Substitutions in a minibinder against a Flavobacteriaceae biotin ligase

The target is biotin--[biotin carboxyl-carrier protein] ligase from Flavobacteriaceae, possibly a single domain of it.

Target sequence: MRIDKLHTIDSTNDYLKRISKEENAEEDIVVWALEQTAGRGQMGTQWQTESGKNLTFSVFRKVKRITINEQFYALMAASLAVKDVLSKLLIKNVRVKWPNDILTDNDKICGILIESVIKGGQLDAMILGVGLNVNQTHWENVPRATSIKSRTGIHFELEEILSLLLKRFHHYVDLLLKGEFNTIKNDYEAHLFKKDKPATFISVGGRQFVGIIKGVSESGKLLLQEENDIVNEYDLKELQLLY

Starting binder sequence: MKEEIRALLKRIFDEDIDVDVEDDDDGMTTVTFTYKGVEFVLRLPESIDTLEFIRQHMKPLKKLVDAIEEENK

Co-folded model of the target and the binder:
Amino acid sequence: MRIDKLHTIDSTNDYLKRISKEENAEEDIVVWALEQTAGRGQMGTQWQTESGKNLTFSVFRKVKRITINEQFYALMAASLAVKDVLSKLLIKNVRVKWPNDILTDNDKICGILIESVIKGGQLDAMILGVGLNVNQTHWENVPRATSIKSRTGIHFELEEILSLLLKRFHHYVDLLLKGEFNTIKNDYEAHLFKKDKPATFISVGGRQFVGIIKGVSESGKLLLQEENDIVNEYDLKELQLLY
Amino acid sequence: MKEEIRALLKRIFDEDIDVDVEDDDDGMTTVTFTYKGVEFVLRLPESIDTLEFIRQHMKPLKKLVDAIEEENK
Repeated sequence: MRIDKLHTIDSTNDYLKRISKEENAEEDIVVWALEQTAGRGQMGTQWQTESGKNLTFSVFRKVKRITINEQFYALMAASLAVKDVLSKLLIKNVRVKWPNDILTDNDKICGILIESVIKGGQLDAMILGVGLNVNQTHWENVPRATSIKSRTGIHFELEEILSLLLKRFHHYVDLLLKGEFNTIKNDYEAHLFKKDKPATFISVGGRQFVGIIKGVSESGKLLLQEENDIVNEYDLKELQLLY
Repeated sequence: MKEEIRALLKRIFDEDIDVDVEDDDDGMTTVTFTYKGVEFVLRLPESIDTLEFIRQHMKPLKKLVDAIEEENK
């Protein structure tokens, strides 16, 4: 295992993409930066953070037993690792807002970004980017943001939180490599935000509708039960949850 | 600077650490060392105090590596 500790970088995911190509990396690499100048979220969004107050890191890992169609299990595993650490810190009502946001109550505390390294049409490695709000307590124009310090009143050393997260990531990745996919999926689904409750969505066409989140497919599509008890699958770009 | 870094790493990691320190043309300092089979690469601009950065950030990462070593036994 290798740990790259940075002060400032464009994106920890982009850093790992570059060094994985240049160095032909075979071992796990964790890159951690105090500040990202071009941090990215899901669907091209920006991750905003105050330098030195929050944890921003990425993990590069070679994957031999995970197919392209199973790469969402890595996002599930990362979500559960974050949830476990937050629960250990006694943060209440930790939920996963599908696909990649970690909430406490209705407020976002963590975002996760998975990116894949493909070689010869096969999944060679994965890059898991994590932005976790630790000590920041004020945001401009970011509604419904929170942090560990906002919820606990306690300032944490970022390295301590990283150490807890990496231990839990290692645990869940080991389960995946042993083929424990159902264990990961069941636990992820048990922590879905709005699971088994009526919720309102907007389709890409602007139509509002009511659905009940039943879970996720193996490829990570959202399973919604709608009128007539029919369960439909949705990709991230097809809808938005209103809450 | 290299000898000061080595002495600080010895205090933090409780062993002699063979460290490599390089400055590049872009004003970045790279510190490379290995502890218990884990390679560390620090990349810091010259505006950042390298010794203070090591003091603040390396002890918890030592704890992580020690925990990984214990699990592998």

Every structure and binding outcome here comes from computation, not experiment.

With the starting binder as the template, what follows from P to T at position 60 and L to K at position 61, both in its second helix?

Prediction: The candidate scores below the template. P60 rested against target E159 and L61 against target W32, but the candidate has no reliable pose. A charged lysine plausibly suits the aromatic surface poorly, though either substitution could be responsible.

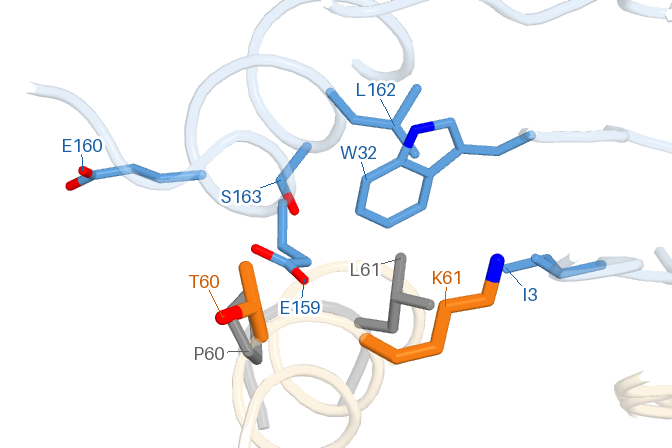
P to T at 60 and L to K at 61, overlaid on the template's pose near target W32 and E159, with old side chains gray, new ones orange and target residues blue. Each close-up shows one of several predicted models, with close polar atoms joined by dashes; only those that persist from model to model count as bonds in the text.

How does I to S at position 48, in a binder loop, compare?

Prediction: It scores above the template and replaces it. Isoleucine packed against target H7, which serine only grazes. However, binder R43 gains a backbone hydrogen bond to H7, P45 packs against H7, and F53 reaches target L34. The smaller residue may let its neighbors settle closer.

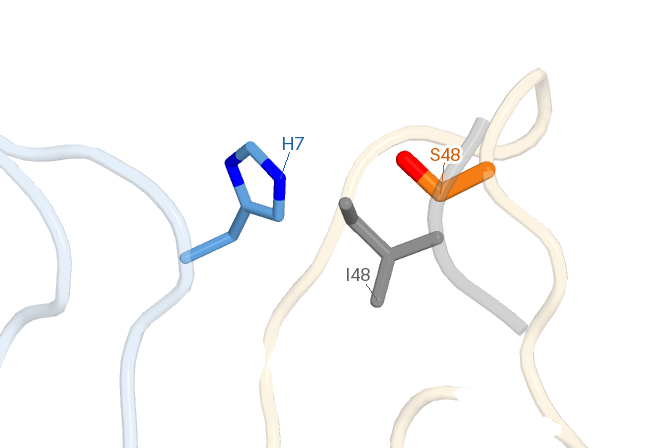
I to S at 48, beside target H7.

What does L to V at position 61 do?

Prediction: This candidate scores far below the template. Leucine lay against target K5 and W32, whereas valine yields no dependable pose. Shorter and less comfortable in a helix, valine probably cannot fill the same space.

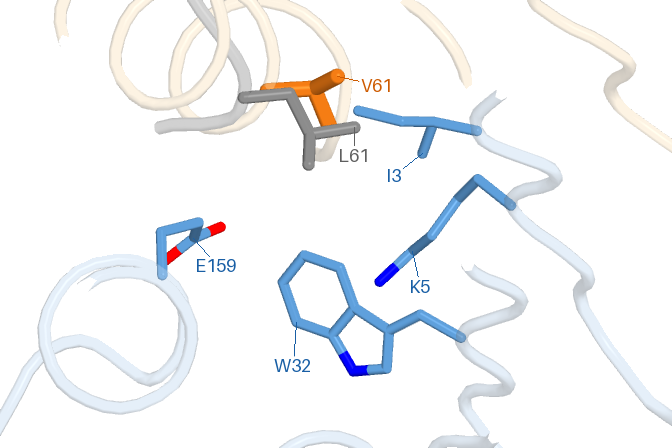
L to V at 61, with target I3, K5, W32 and E159.

What about P to L at position 60 with E to Q at position 71, both in the second helix?

Prediction: Together they score far below the template. P60 contacted target E159 and E71 contacted target K167; now the binder cannot be placed with confidence. Leucine may fit poorly beside the acidic E159, but the two effects are not separated.

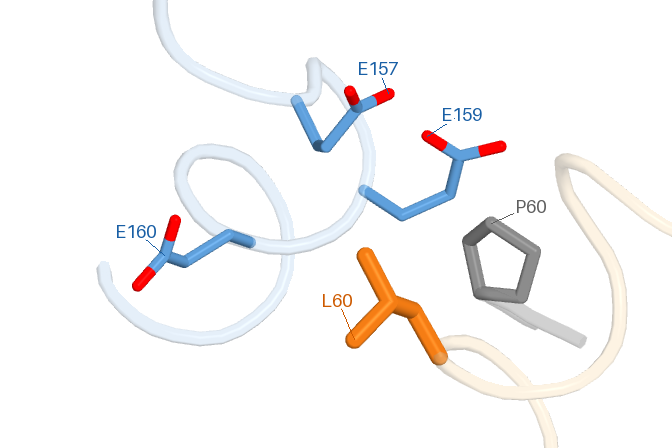
P to L at 60, near target E157, E159 and E160.

Suppose E to K at position 39, in the binder's third strand, accompanies E to Q at position 71. What then?

Prediction: The pair scores above the template and is carried forward. Position 39 keeps its backbone hydrogen bonds to target M1 and I3, but trades a like-charge neighbor, target E27, for another, target R2. Q71 still packs against target K167 and adds a hydrogen bond to the backbone of target S163. Neither substitution earns sole credit, though Q71's presence here casts suspicion on L60 in the previous candidate.

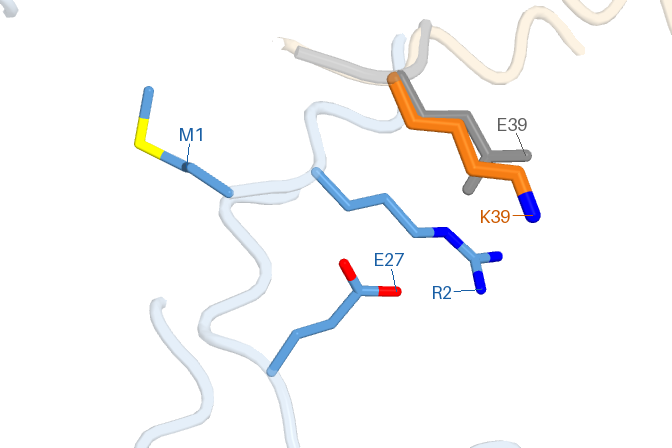
E to K at 39, with target M1, R2 and E27.

On this template, how does L to V at position 61 fare?

Prediction: Again it scores far below the template. Leucine's packing against target K5 and W32 gives way to faint contact with target W32 and E159. Hydrophobic character alone seems insufficient without leucine's reach.

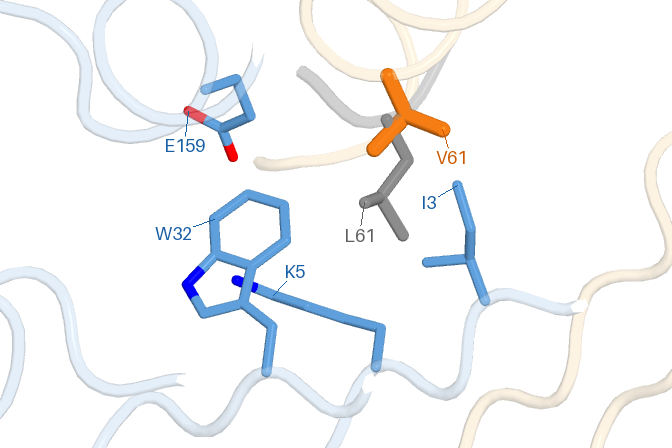
L to V at 61, among target I3, K5, W32 and E159.

What is the effect of A to V at position 67, in the second helix?

Prediction: The candidate scores below the template. Both residues merely brush target S163, so the contacts offer no explanation. Valine's weaker preference for helices may contribute.

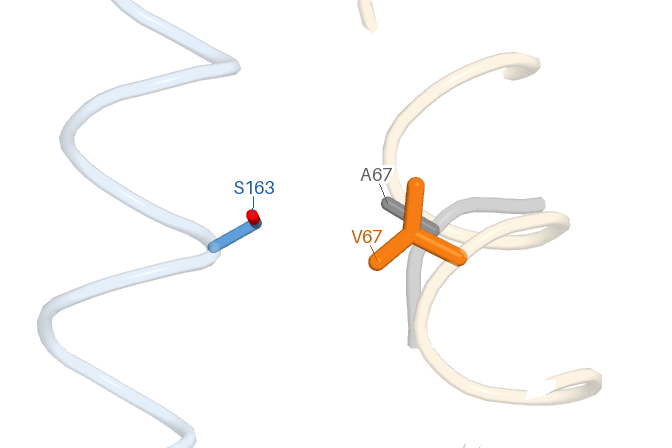
A to V at 67, beside target S163.

Where does L to A at position 61 land?

Prediction: It scores far below the template. Alanine holds no lasting contact where leucine met target K5 and W32, although binder M58 now packs against K5. Since alanine favors helices, lost packing is the likelier cause than a disturbed helix.

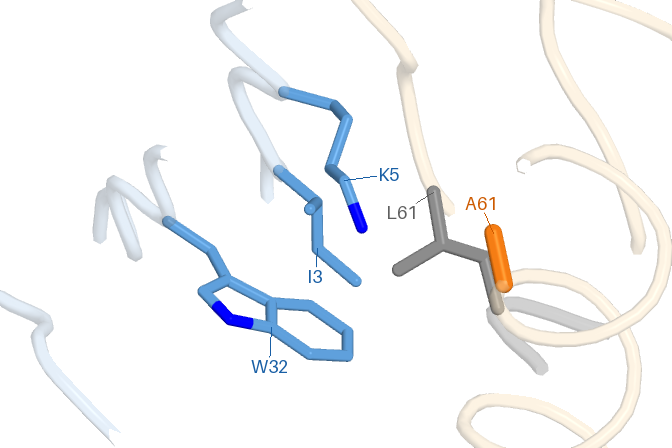
L to A at 61, with target I3, K5 and W32.

What comes of F to I at position 40, in the third strand?

Prediction: This one scores far above the template and takes its place. Phenylalanine packed against target I3, which isoleucine hardly meets. Binder R43 gains contact with target Y15 and binder L64 with target W32, while binder V38 loses target M1 and binder L61 loses target K5. These exchanges do not clearly explain so large a gain; a smaller, strand-favoring residue may seat the binder better.

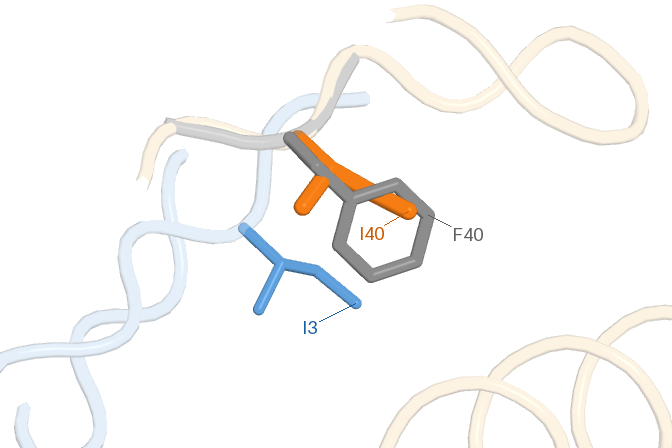
F to I at 40, beside target I3.

How do I to V at position 40, V to A at position 41 and Q to G at position 71 do together?

Prediction: The combination scores below the template. V40 grazes target I3 as I40 did. A41 retains the backbone bonds to target I3 and K5 and packing against target D4, but loses target R2. G71 gives up target S163 and K167. Binder K39 moves from R2 into a salt bridge with target E27, which apparently does not offset the trimmed side chains.

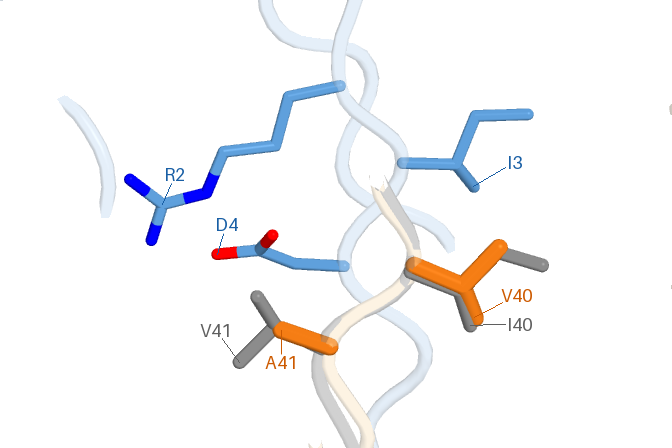
I to V at 40 and V to A at 41, with target R2, I3 and D4.

What happens with K to Q at position 39 and V to E at position 41?

Prediction: The candidate scores far below the template. Both positions abandon their pairing with the target's first strand as the binder adopts a different pose. E41 forms a salt bridge with target K194 and a backbone bond with target P198, while Q39 skims target K197 and P198. At the original site, glutamate might be repelled by target D4, though it is not tested alone.

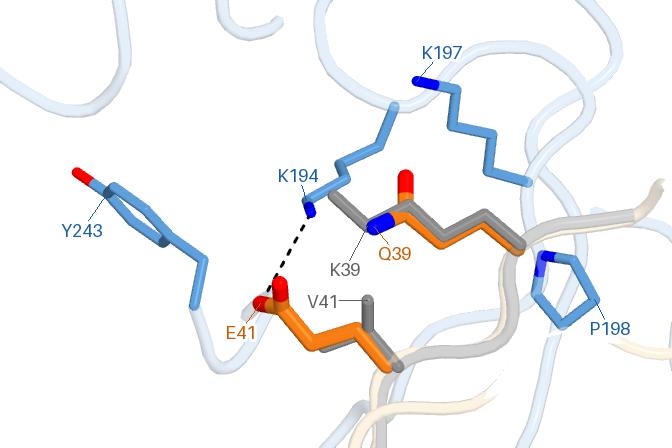
K to Q at 39 and V to E at 41, with the designs superposed near target K194, K197, P198 and Y243.

And L to K at position 61, K to R at position 63 and I to H at position 68, all in the second helix?

Prediction: These score far below the template. L61 packed against target W32, K63 lightly touched target E159, and I68 lay against target M1; no trustworthy pose remains. Making two hydrophobic contacts polar is a plausible cause, though the blame cannot be divided.

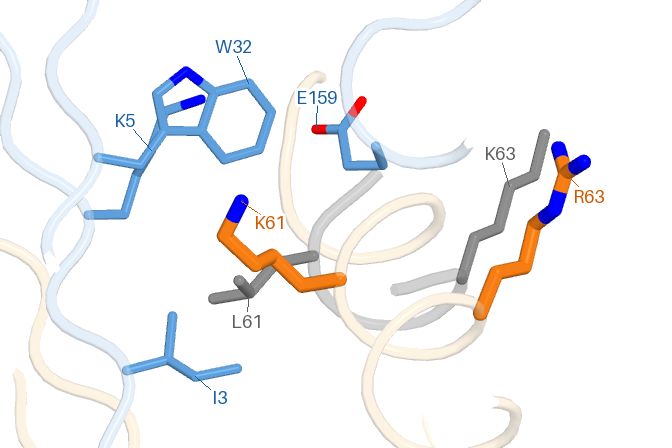
L to K at 61 and K to R at 63, near target I3, K5, W32 and E159.

What does K to A at position 59, in the same helix, bring?

Prediction: It scores about level with the template, which stays. Neither residue makes steady contact with the target, consistent with a position outside the interface.

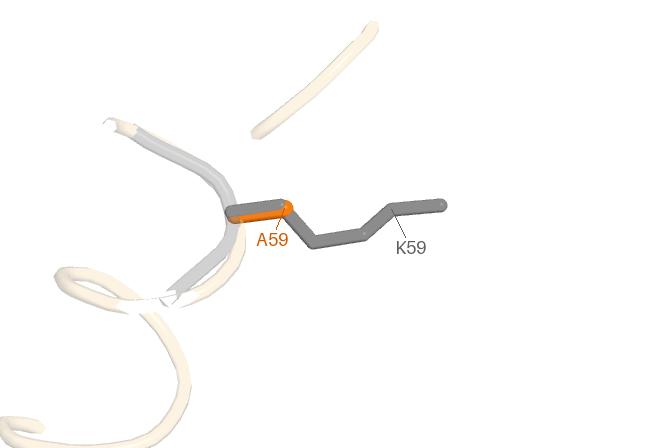
K to A at 59, with no target residue close enough to draw.

What if L to T at position 42, in the third strand, joins S to I at position 48 and K to A at position 59?

Prediction: The candidate scores above the template and succeeds it. L42 packed against target K5, whereas T42 hydrogen-bonds to that residue's backbone, a natural role for a hydroxyl beside a strand edge. S48 had no steady contact by now, and I48 restores packing against target H7. A59 remains out of contact. Binder R43 loses its backbone bonds to K5 and H7 and its packing against target L6. As A59 was neutral alone, the gain probably comes from position 42, position 48 or both.

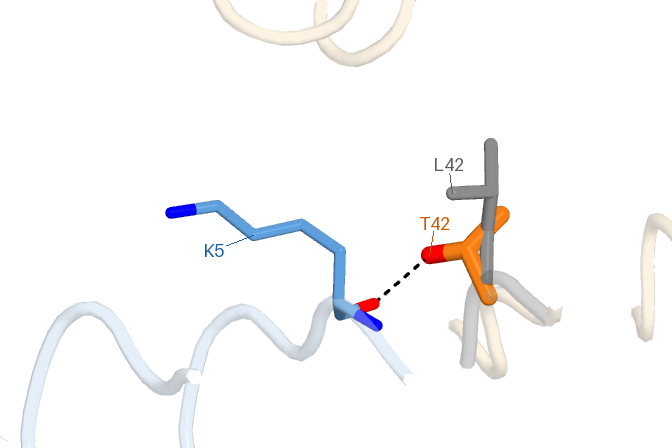
L to T at 42, beside target K5.

How does E to L at position 15, in a binder loop, fare with T to L at position 42?

Prediction: The pair scores far below the template. Position 15 has no steady target contact either way. L42 exchanges the hydrogen bond to target K5 for packing, and binder R43 recovers its contacts with target K5, L6 and H7. Meanwhile binder F53 loses target L6 and binder L61 loses target I3. This suggests threonine matters, though L15 could also harm the binder's own fold.

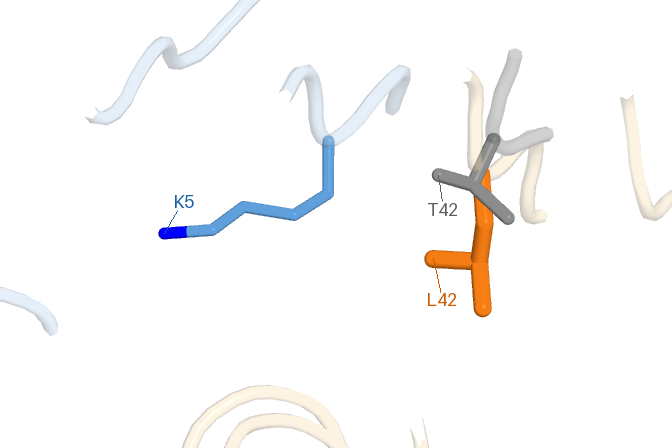
T to L at 42, beside target K5.

The best design overall is therefore the template that gained T42. It scores far above the start, with a confidently predicted interface. It carries K39, I40, T42, A59 and Q71, with position 48 back at isoleucine.

Final binder sequence: MKEEIRALLKRIFDEDIDVDVEDDDDGMTTVTFTYKGVKIVTRLPESIDTLEFIRQHMAPLKKLVDAIEEQNK

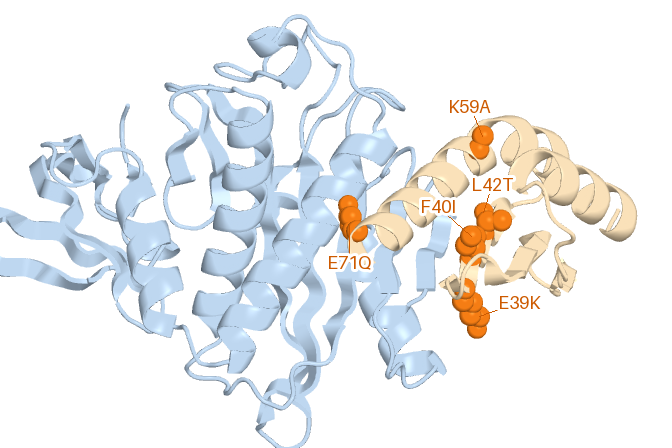
The whole final complex, with the target pale blue, the binder pale orange and side chains that differ from the start as orange spheres.

The predictions favor a binder strand that pairs with the target's opening residues, M1 to K5, through the backbones of positions 39 and 41. Along it, they favor valine at 41, isoleucine over phenylalanine at 40, and probably threonine at 42 to bond with the backbone of target K5. Binder R43 ends in a salt bridge with target E23. Position 48, beside target H7, appears to accept serine or isoleucine depending on its surroundings.

On the second helix, the clearest predicted preference is leucine at 61, against target I3 and W32. Binder F53, H57, L64 and I68 supply further packing, though none is varied alone. The predictions also support keeping proline at 60 beside target E159, alanine at 67, and glutamine at 71 to reach target S163 and K167. They argue against shortening position 61 or putting valine at 67 and, less certainly because these came with other substitutions, against lysine at 61, leucine at 60, and alanine or glutamate at 41.